# Antibody recognition of the NrdR ATP-cone domain

The ATP-cone domain of the transcriptional repressor NrdR from Thermoanaerobacter sp. poses a problem of mixed chemistry. Lysines and arginines lie among acidic groups and nonpolar helical patches, so an antibody must accommodate charge and shape together. Nothing here is measured: structures and effects alike are computed.

Target sequence: ILVIKKDNRREVYDRDKILKGMIKACEKRPVPIKVLEEITDEIDKRIINSMEREITSTEIGEMVMEKLKNVDEVAYVRFASVYRQFKDINT

Starting antibody Fv: VH: EVQLVESGAEVKKPGSSVKVSCKASGGTLSNYIYTWVRQAPGQGLEWVGGFTDDFDTENYAQKFQGRVTITADESTSTAYMELTSLTSEDTAVYYCAREEFYGPEKHIPWGQGTLVTVSS VL: DIQLTQSPSSLSASVGDRVTITCQASQDIYEDLNWYQQKPGKAPNLLIYDADTLQTGVPSRFRGSGSGTDFTFTISSLQPEDIATYYCQQDLLLPSTFGQGTRLEIK

Numbering is sequential along each chain. Antibody residues are marked heavy or light, and all others belong to the target. Each mutant is compared with the parent, the best design so far.

1. Heavy Phe101→Leu + heavy Pro104→Leu + light Asp50→Glu. In CDR-H3, heavy Phe101 rests against Lys24 and heavy Pro104 has no lasting contact; light Asp50 in CDR-L2 holds Lys28. The combination is predicted to boost binding and becomes the parent. The pose shifts: heavy Leu101 grazes Lys24 and Val82, heavy Leu104 meets Ile23, and light Glu50 adds a salt bridge to Arg78. Added nonpolar contact and the longer acid's reach may both contribute.

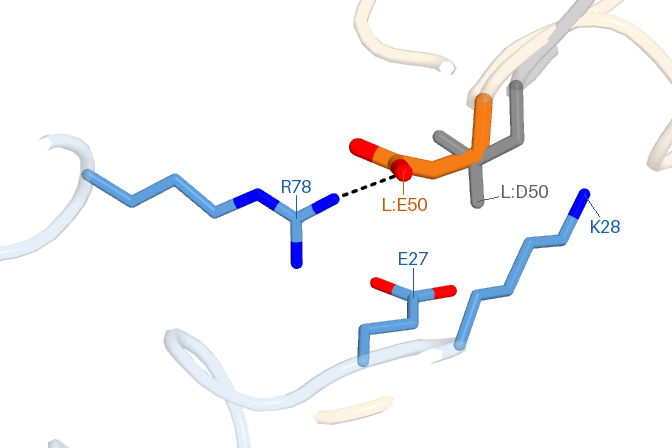
Light Asp50→Glu beside Glu27, Lys28 and Arg78, with the old side chain gray, the new one orange and target residues blue. In every panel, a dashed line is a polar contact in that particular model; some don't hold up in repeat predictions, and the text doesn't count them.

2. Heavy Tyr102→Phe. This CDR-H3 ring lies against helical Lys17, Lys20 and Gly21. The calculation finds little difference, and the parent stays. Phenylalanine covers the same residues, suggesting that the hydroxyl is dispensable.

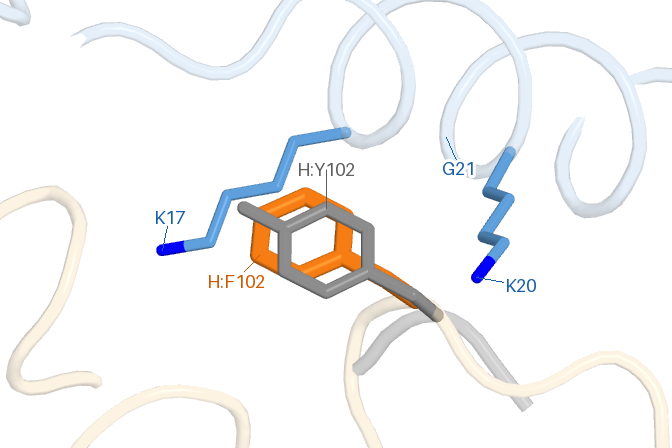
Heavy Tyr102→Phe with Lys17, Lys20 and Gly21.

3. Heavy Asp54→Thr. The CDR-H2 aspartate pairs with Lys17, although it sits near acidic Glu11. Its replacement is computed to be unfavorable and is dropped. Threonine only brushes Lys5 and Ser57, and heavy Asp53 loses its bridge to Arg9. The attraction to Lys17 apparently outweighs repulsion from Glu11.

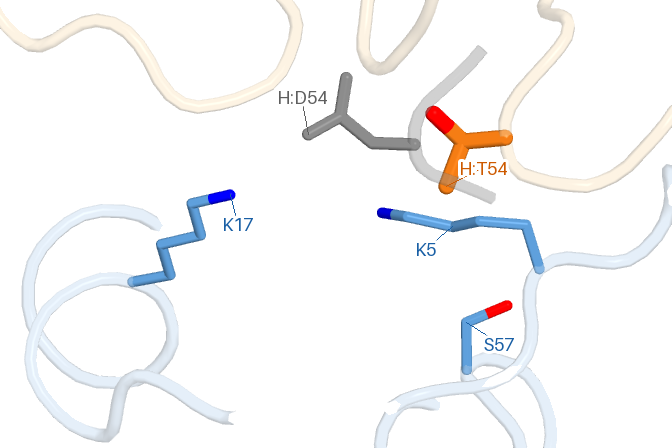
Heavy Asp54→Thr with Lys5, Lys17 and Ser57.

4. Heavy Asn59→Ser. This CDR-H2 amide hydrogen-bonds to the Phe86 backbone. Predicted binding hardly changes, so asparagine remains. Serine lies against Phe86 without the bond, which seems inessential in this parent.

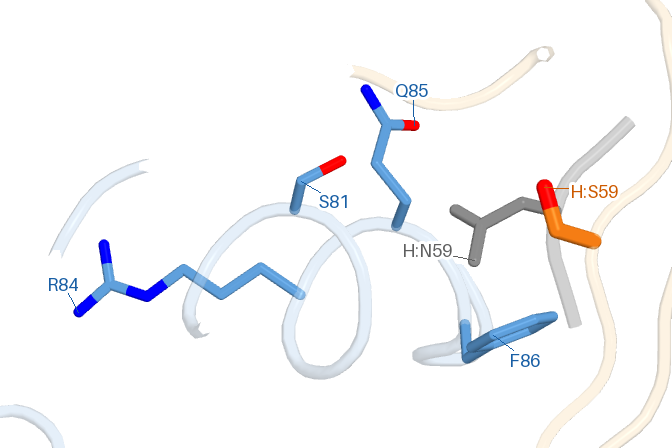
Heavy Asn59→Ser with Ser81, Arg84, Gln85 and Phe86.

5. Heavy Asp53→Arg + heavy Asp54→Gln + light Asp52→Ile. In CDR-H2, heavy Asp53 bridges to Lys5 and Arg9, and heavy Asp54 to Lys17; light Asp52 in CDR-L2 pairs with Lys28. The mutant is strongly disfavored by the calculation and is discarded. No reliable binding arrangement emerges. Removing these acids while adding a cation probably spoils the match to the basic surface.

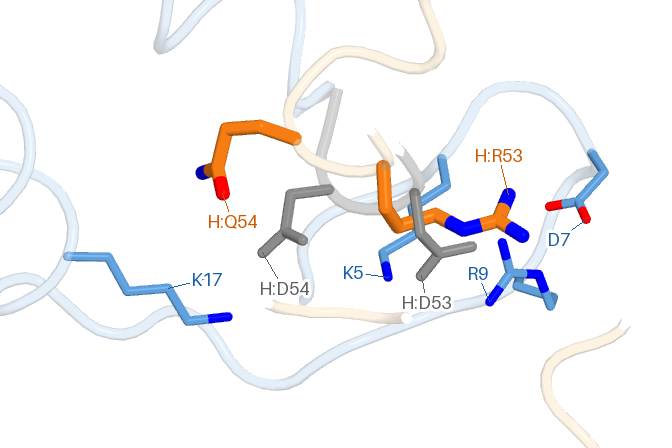
Heavy Asp53→Arg + heavy Asp54→Gln, laid onto the parent's pose, with Lys5, Asp7, Arg9 and Lys17.

6. Heavy Ser30→Ala + heavy Ile33→Leu. These CDR-H1 residues skim Glu11 and Val82, respectively. The pair is computed to be neutral and is not kept. Neither new side chain makes a persistent contact, and there was probably little to lose.

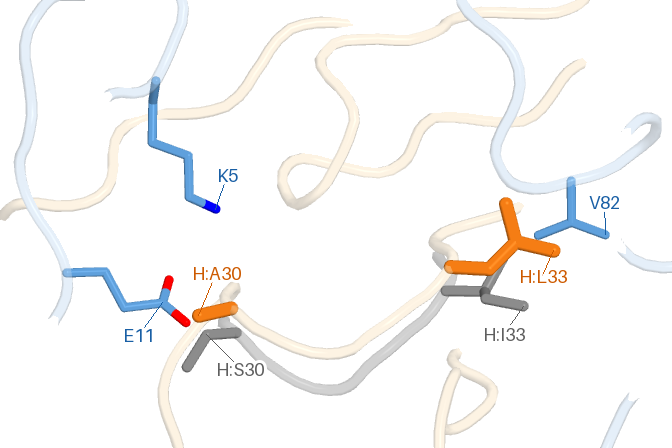
Heavy Ser30→Ala + heavy Ile33→Leu with Lys5, Glu11 and Val82.

7. Heavy Glu58→Gln. The CDR-H2 glutamate forms a salt bridge with Lys6. Neutralizing it is expected neither to help nor to hurt, and the parent stands. Glutamine just reaches Gln85, and heavy Asp56 also lets go of Lys6. Contacts with this loop lysine appear to be worth little.

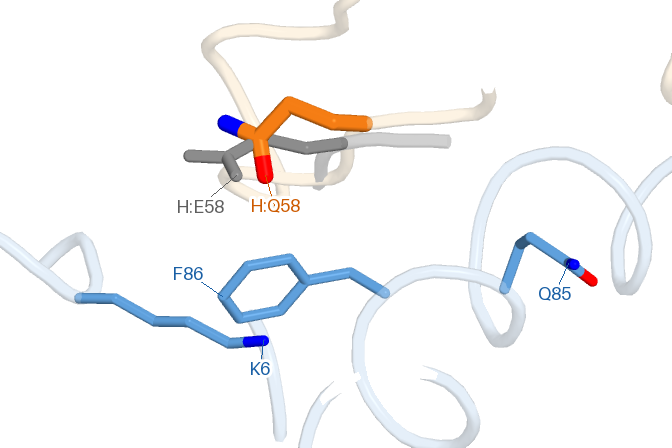
Heavy Glu58→Gln with Lys6, Gln85 and Phe86.

8. Heavy Asp53→Asn + light Leu94→Ala. The aspartate pairs with Lys5 and Arg9, while the CDR-L3 leucine lies against Ser81 and Phe86. The calculation rates the mutant level with the parent, which is retained. Heavy Asn53 makes a backbone hydrogen bond with Arg9, and light Ala94 scarcely reaches Phe86. New packing by heavy Phe55 and heavy Asn59 may offset the losses.

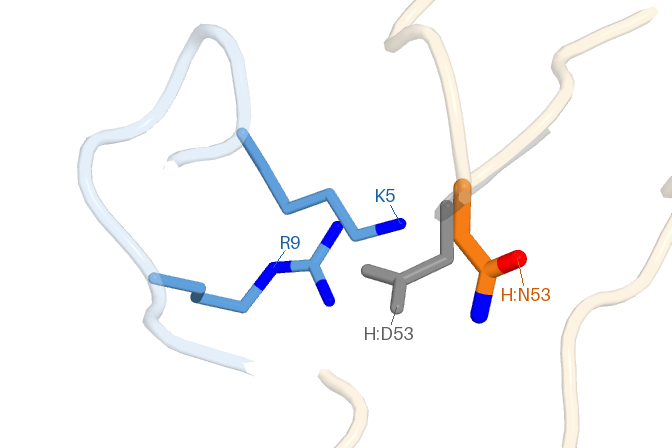
Heavy Asp53→Asn with Lys5 and Arg9.

9. Light Tyr30→Arg + light Leu92→Met + light Leu94→Phe. Light Tyr30 in CDR-L1 covers Val74; in CDR-L3, light Leu92 meets Val77, and light Leu94 meets Ser81 and Phe86. These replacements are predicted to diminish binding sharply and are abandoned. The model finds no dependable pose. A cation on a nonpolar patch or a crowding ring could each be responsible.

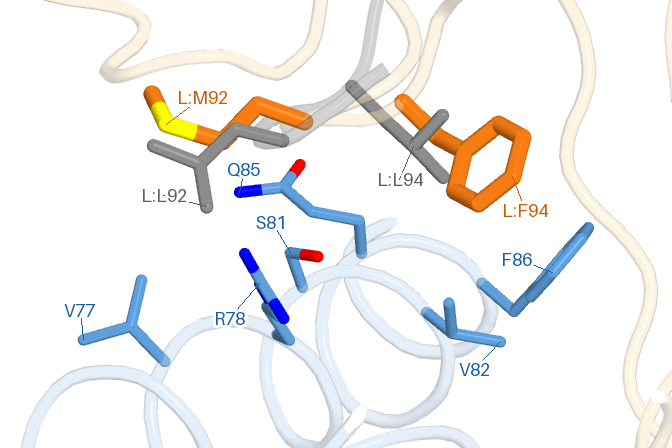
Light Leu92→Met + light Leu94→Phe with Val77, Arg78, Ser81, Val82, Gln85 and Phe86.

10. Heavy Thr52→Ala + light Leu94→Ile. The CDR-H2 threonine grazes Val82, and the leucine rests on Ser81 and Phe86. This pair is favored by the calculation and becomes the parent. Heavy Ala52 and heavy Thr57 now nestle against Val82, heavy Asp54 gains a bridge to Lys5, and light Ile94 keeps the leucine's partners. A smaller side chain may let CDR-H2 settle closer, though neither replacement is tested alone.

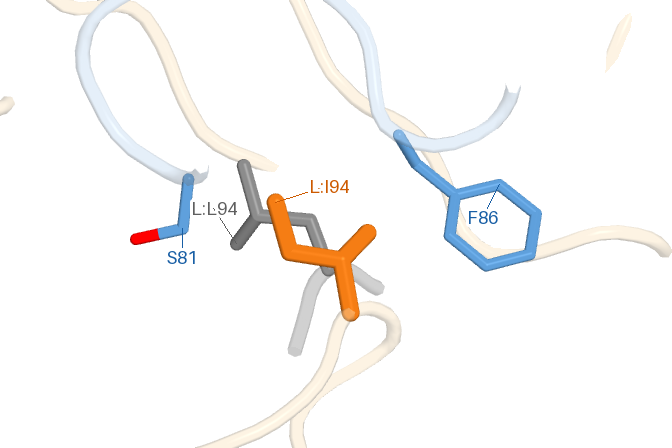
Light Leu94→Ile with Ser81 and Phe86.

11. Heavy Asp53→Leu + light Tyr49→Phe + light Leu93→Pro. Heavy Asp53 now has a backbone hydrogen bond with Arg9. Light Tyr49 in the framework brushes Glu27, and light Leu93 in CDR-L3 brushes Val77. The set is expected to hurt binding and is rejected. Heavy Leu53 leans on Arg9, light Phe49 loses contact, and light Pro93 stays marginal. Other CDR-H2 contacts with Asp7, Val82 and Arg84 disappear, suggesting a less well seated loop.

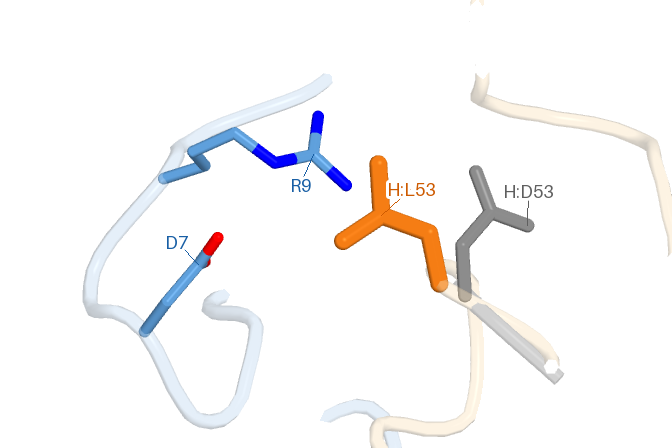
Heavy Asp53→Leu with Asp7 and Arg9.

12. Heavy Phe55→Leu. The CDR-H2 ring spans Ser57, Val82 and Tyr83. Computed binding is about the same, and phenylalanine stays. Leucine still covers Val82 and Tyr83, so nonpolar bulk may suffice without aromaticity.

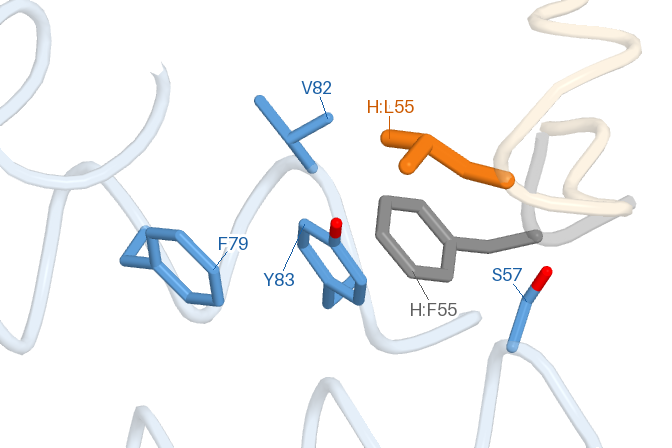
Heavy Phe55→Leu with Ser57, Phe79, Val82 and Tyr83.

13. Heavy Ile33→Thr + heavy Tyr102→Glu + light Ile94→Tyr. Heavy Ile33 skims Val82, heavy Tyr102 lies on Lys17 and Gly21, and light Ile94 contacts Ser81 and Phe86. The calculation disfavors the mutant, leaving the parent in place. In a shifted pose, heavy Thr33 hydrogen-bonds to Lys24 and light Tyr94 meets Ser81 and Val82, but heavy Glu102 finds no stable partner. Lost ring packing may contribute; nearby lysines do not guarantee an acid a salt bridge.

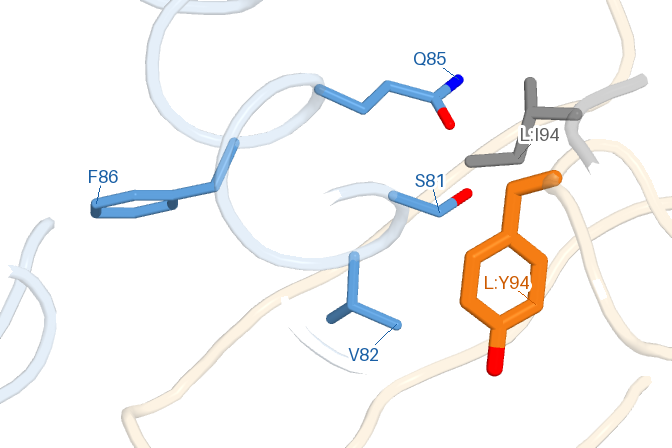
Light Ile94→Tyr with Ser81, Val82, Gln85 and Phe86.

14. Heavy Asn31→Ser. This CDR-H1 amide hydrogen-bonds to Lys17. The replacement is computed to be favorable and is carried forward. Serine makes only glancing contact with the lysine, so the contacts do not explain the gain.

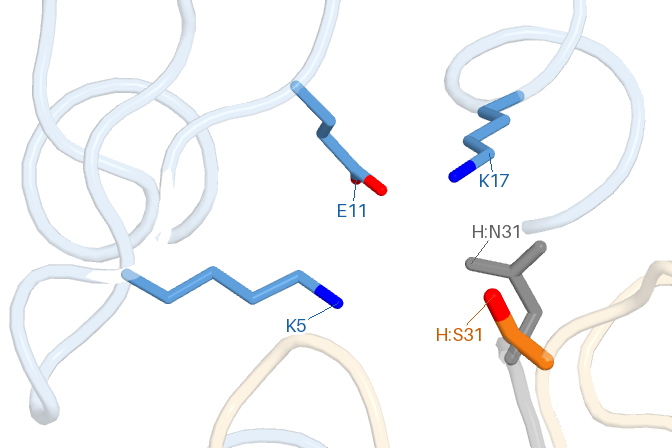
Heavy Asn31→Ser with Lys5, Glu11 and Lys17.

15. Light Tyr30→Val + light Tyr49→Arg. The first tyrosine covers Val74, and the second just reaches Glu27. Together the replacements are predicted to diminish binding, and both tyrosines stay. Light Val30 still meets Val74 and light Arg49 pairs with Glu27, but light Glu31 loses its bridge to Arg29. Reduced bulk, or an added cation near basic residues, may outweigh the new pairing.

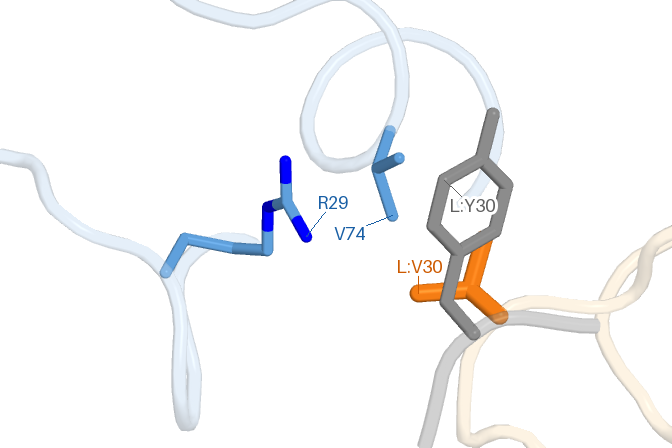
Light Tyr30→Val with Arg29 and Val74.

16. Heavy Gly103→Arg + light Asp52→Asn. The CDR-H3 glycine makes a backbone hydrogen bond with Lys24, and the aspartate pairs with Lys28. This mutant is expected to hurt binding and is set aside. Heavy Arg103 merely grazes Lys24, light Asn52 offers Lys28 a hydrogen bond in place of the salt bridge, and light Glu50 loses its backbone bond there. Both replacements add net positive charge beside lysines, a plausible cost.

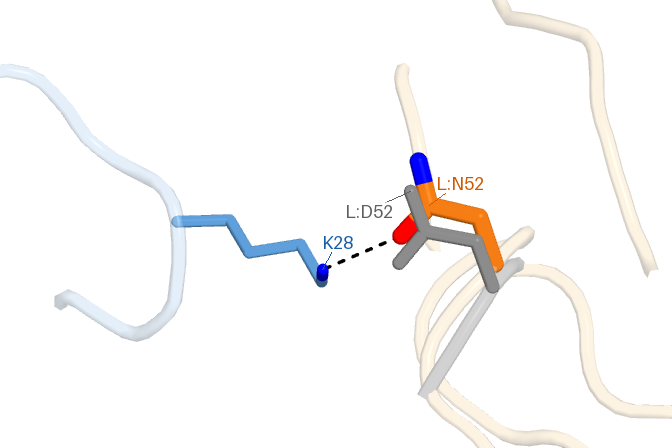
Light Asp52→Asn with Lys28.

17. Heavy Asn59→Glu + light Glu50→Trp. The asparagine now hydrogen-bonds to the backbone of Ser81, Arg84 and Phe86; the glutamate holds Lys28 and bridges to Arg78. The pair is computed to be highly unfavorable and is not adopted. Heavy Glu59 hardly reaches Arg84, and neighboring heavy Thr57 loses contacts. Light Trp50 lies against Glu27 and Lys28 without the polar bonds. Glutamate cannot donate hydrogen bonds as the amide does, and tryptophan cannot pair with arginine's charge, so either loss may matter.

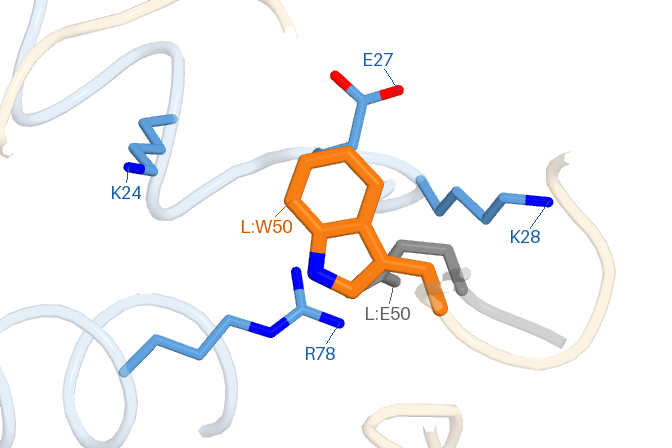
Light Glu50→Trp with Lys24, Glu27, Lys28 and Arg78.

The best design is mutant 14, which carries heavy Asn31→Ser + heavy Thr52→Ala + heavy Phe101→Leu + heavy Pro104→Leu + light Asp50→Glu + light Leu94→Ile. It is strongly favored over the start by the calculation, with moderate confidence in the modelled interface.

Final antibody Fv: VH: EVQLVESGAEVKKPGSSVKVSCKASGGTLSSYIYTWVRQAPGQGLEWVGGFADDFDTENYAQKFQGRVTITADESTSTAYMELTSLTSEDTAVYYCAREELYGLEKHIPWGQGTLVTVSS VL: DIQLTQSPSSLSASVGDRVTITCQASQDIYEDLNWYQQKPGKAPNLLIYEADTLQTGVPSRFRGSGSGTDFTFTISSLQPEDIATYYCQQDLLIPSTFGQGTRLEIK

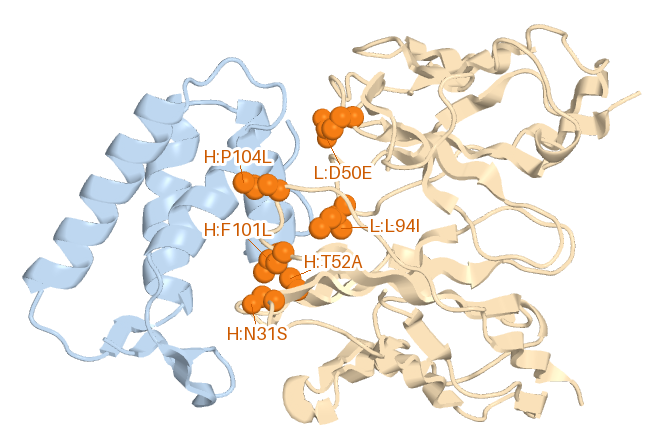
The final complex, with the target pale blue, the antibody pale orange and side chains that differ from the start as orange spheres.

The predictions favor acids facing the target's basic residues: heavy Asp54 at Lys5 and Lys17 and, less directly tested, light Glu50 at Arg78 and light Asp52 at Lys28. The charge of heavy Glu58 appears optional.

On the helices, they favor fitted nonpolar side chains: small heavy Ala52 at Val82, heavy Phe55 or leucine over Val82 and Tyr83, heavy Leu104 at Ile23, and tyrosine or phenylalanine at heavy 102. Light Tyr30, light Leu92 and light Ile94 cover Val74, Val77 and Ser81. Serine is preferred to asparagine at heavy 31, and a neutral polar residue suits heavy 59.

The predictions argue against removing the acid at heavy 54. Mutants with added arginines, a ring at light 94, or glutamate at heavy 59 or heavy 102 are also disfavored, although each of these is tested only alongside other replacements.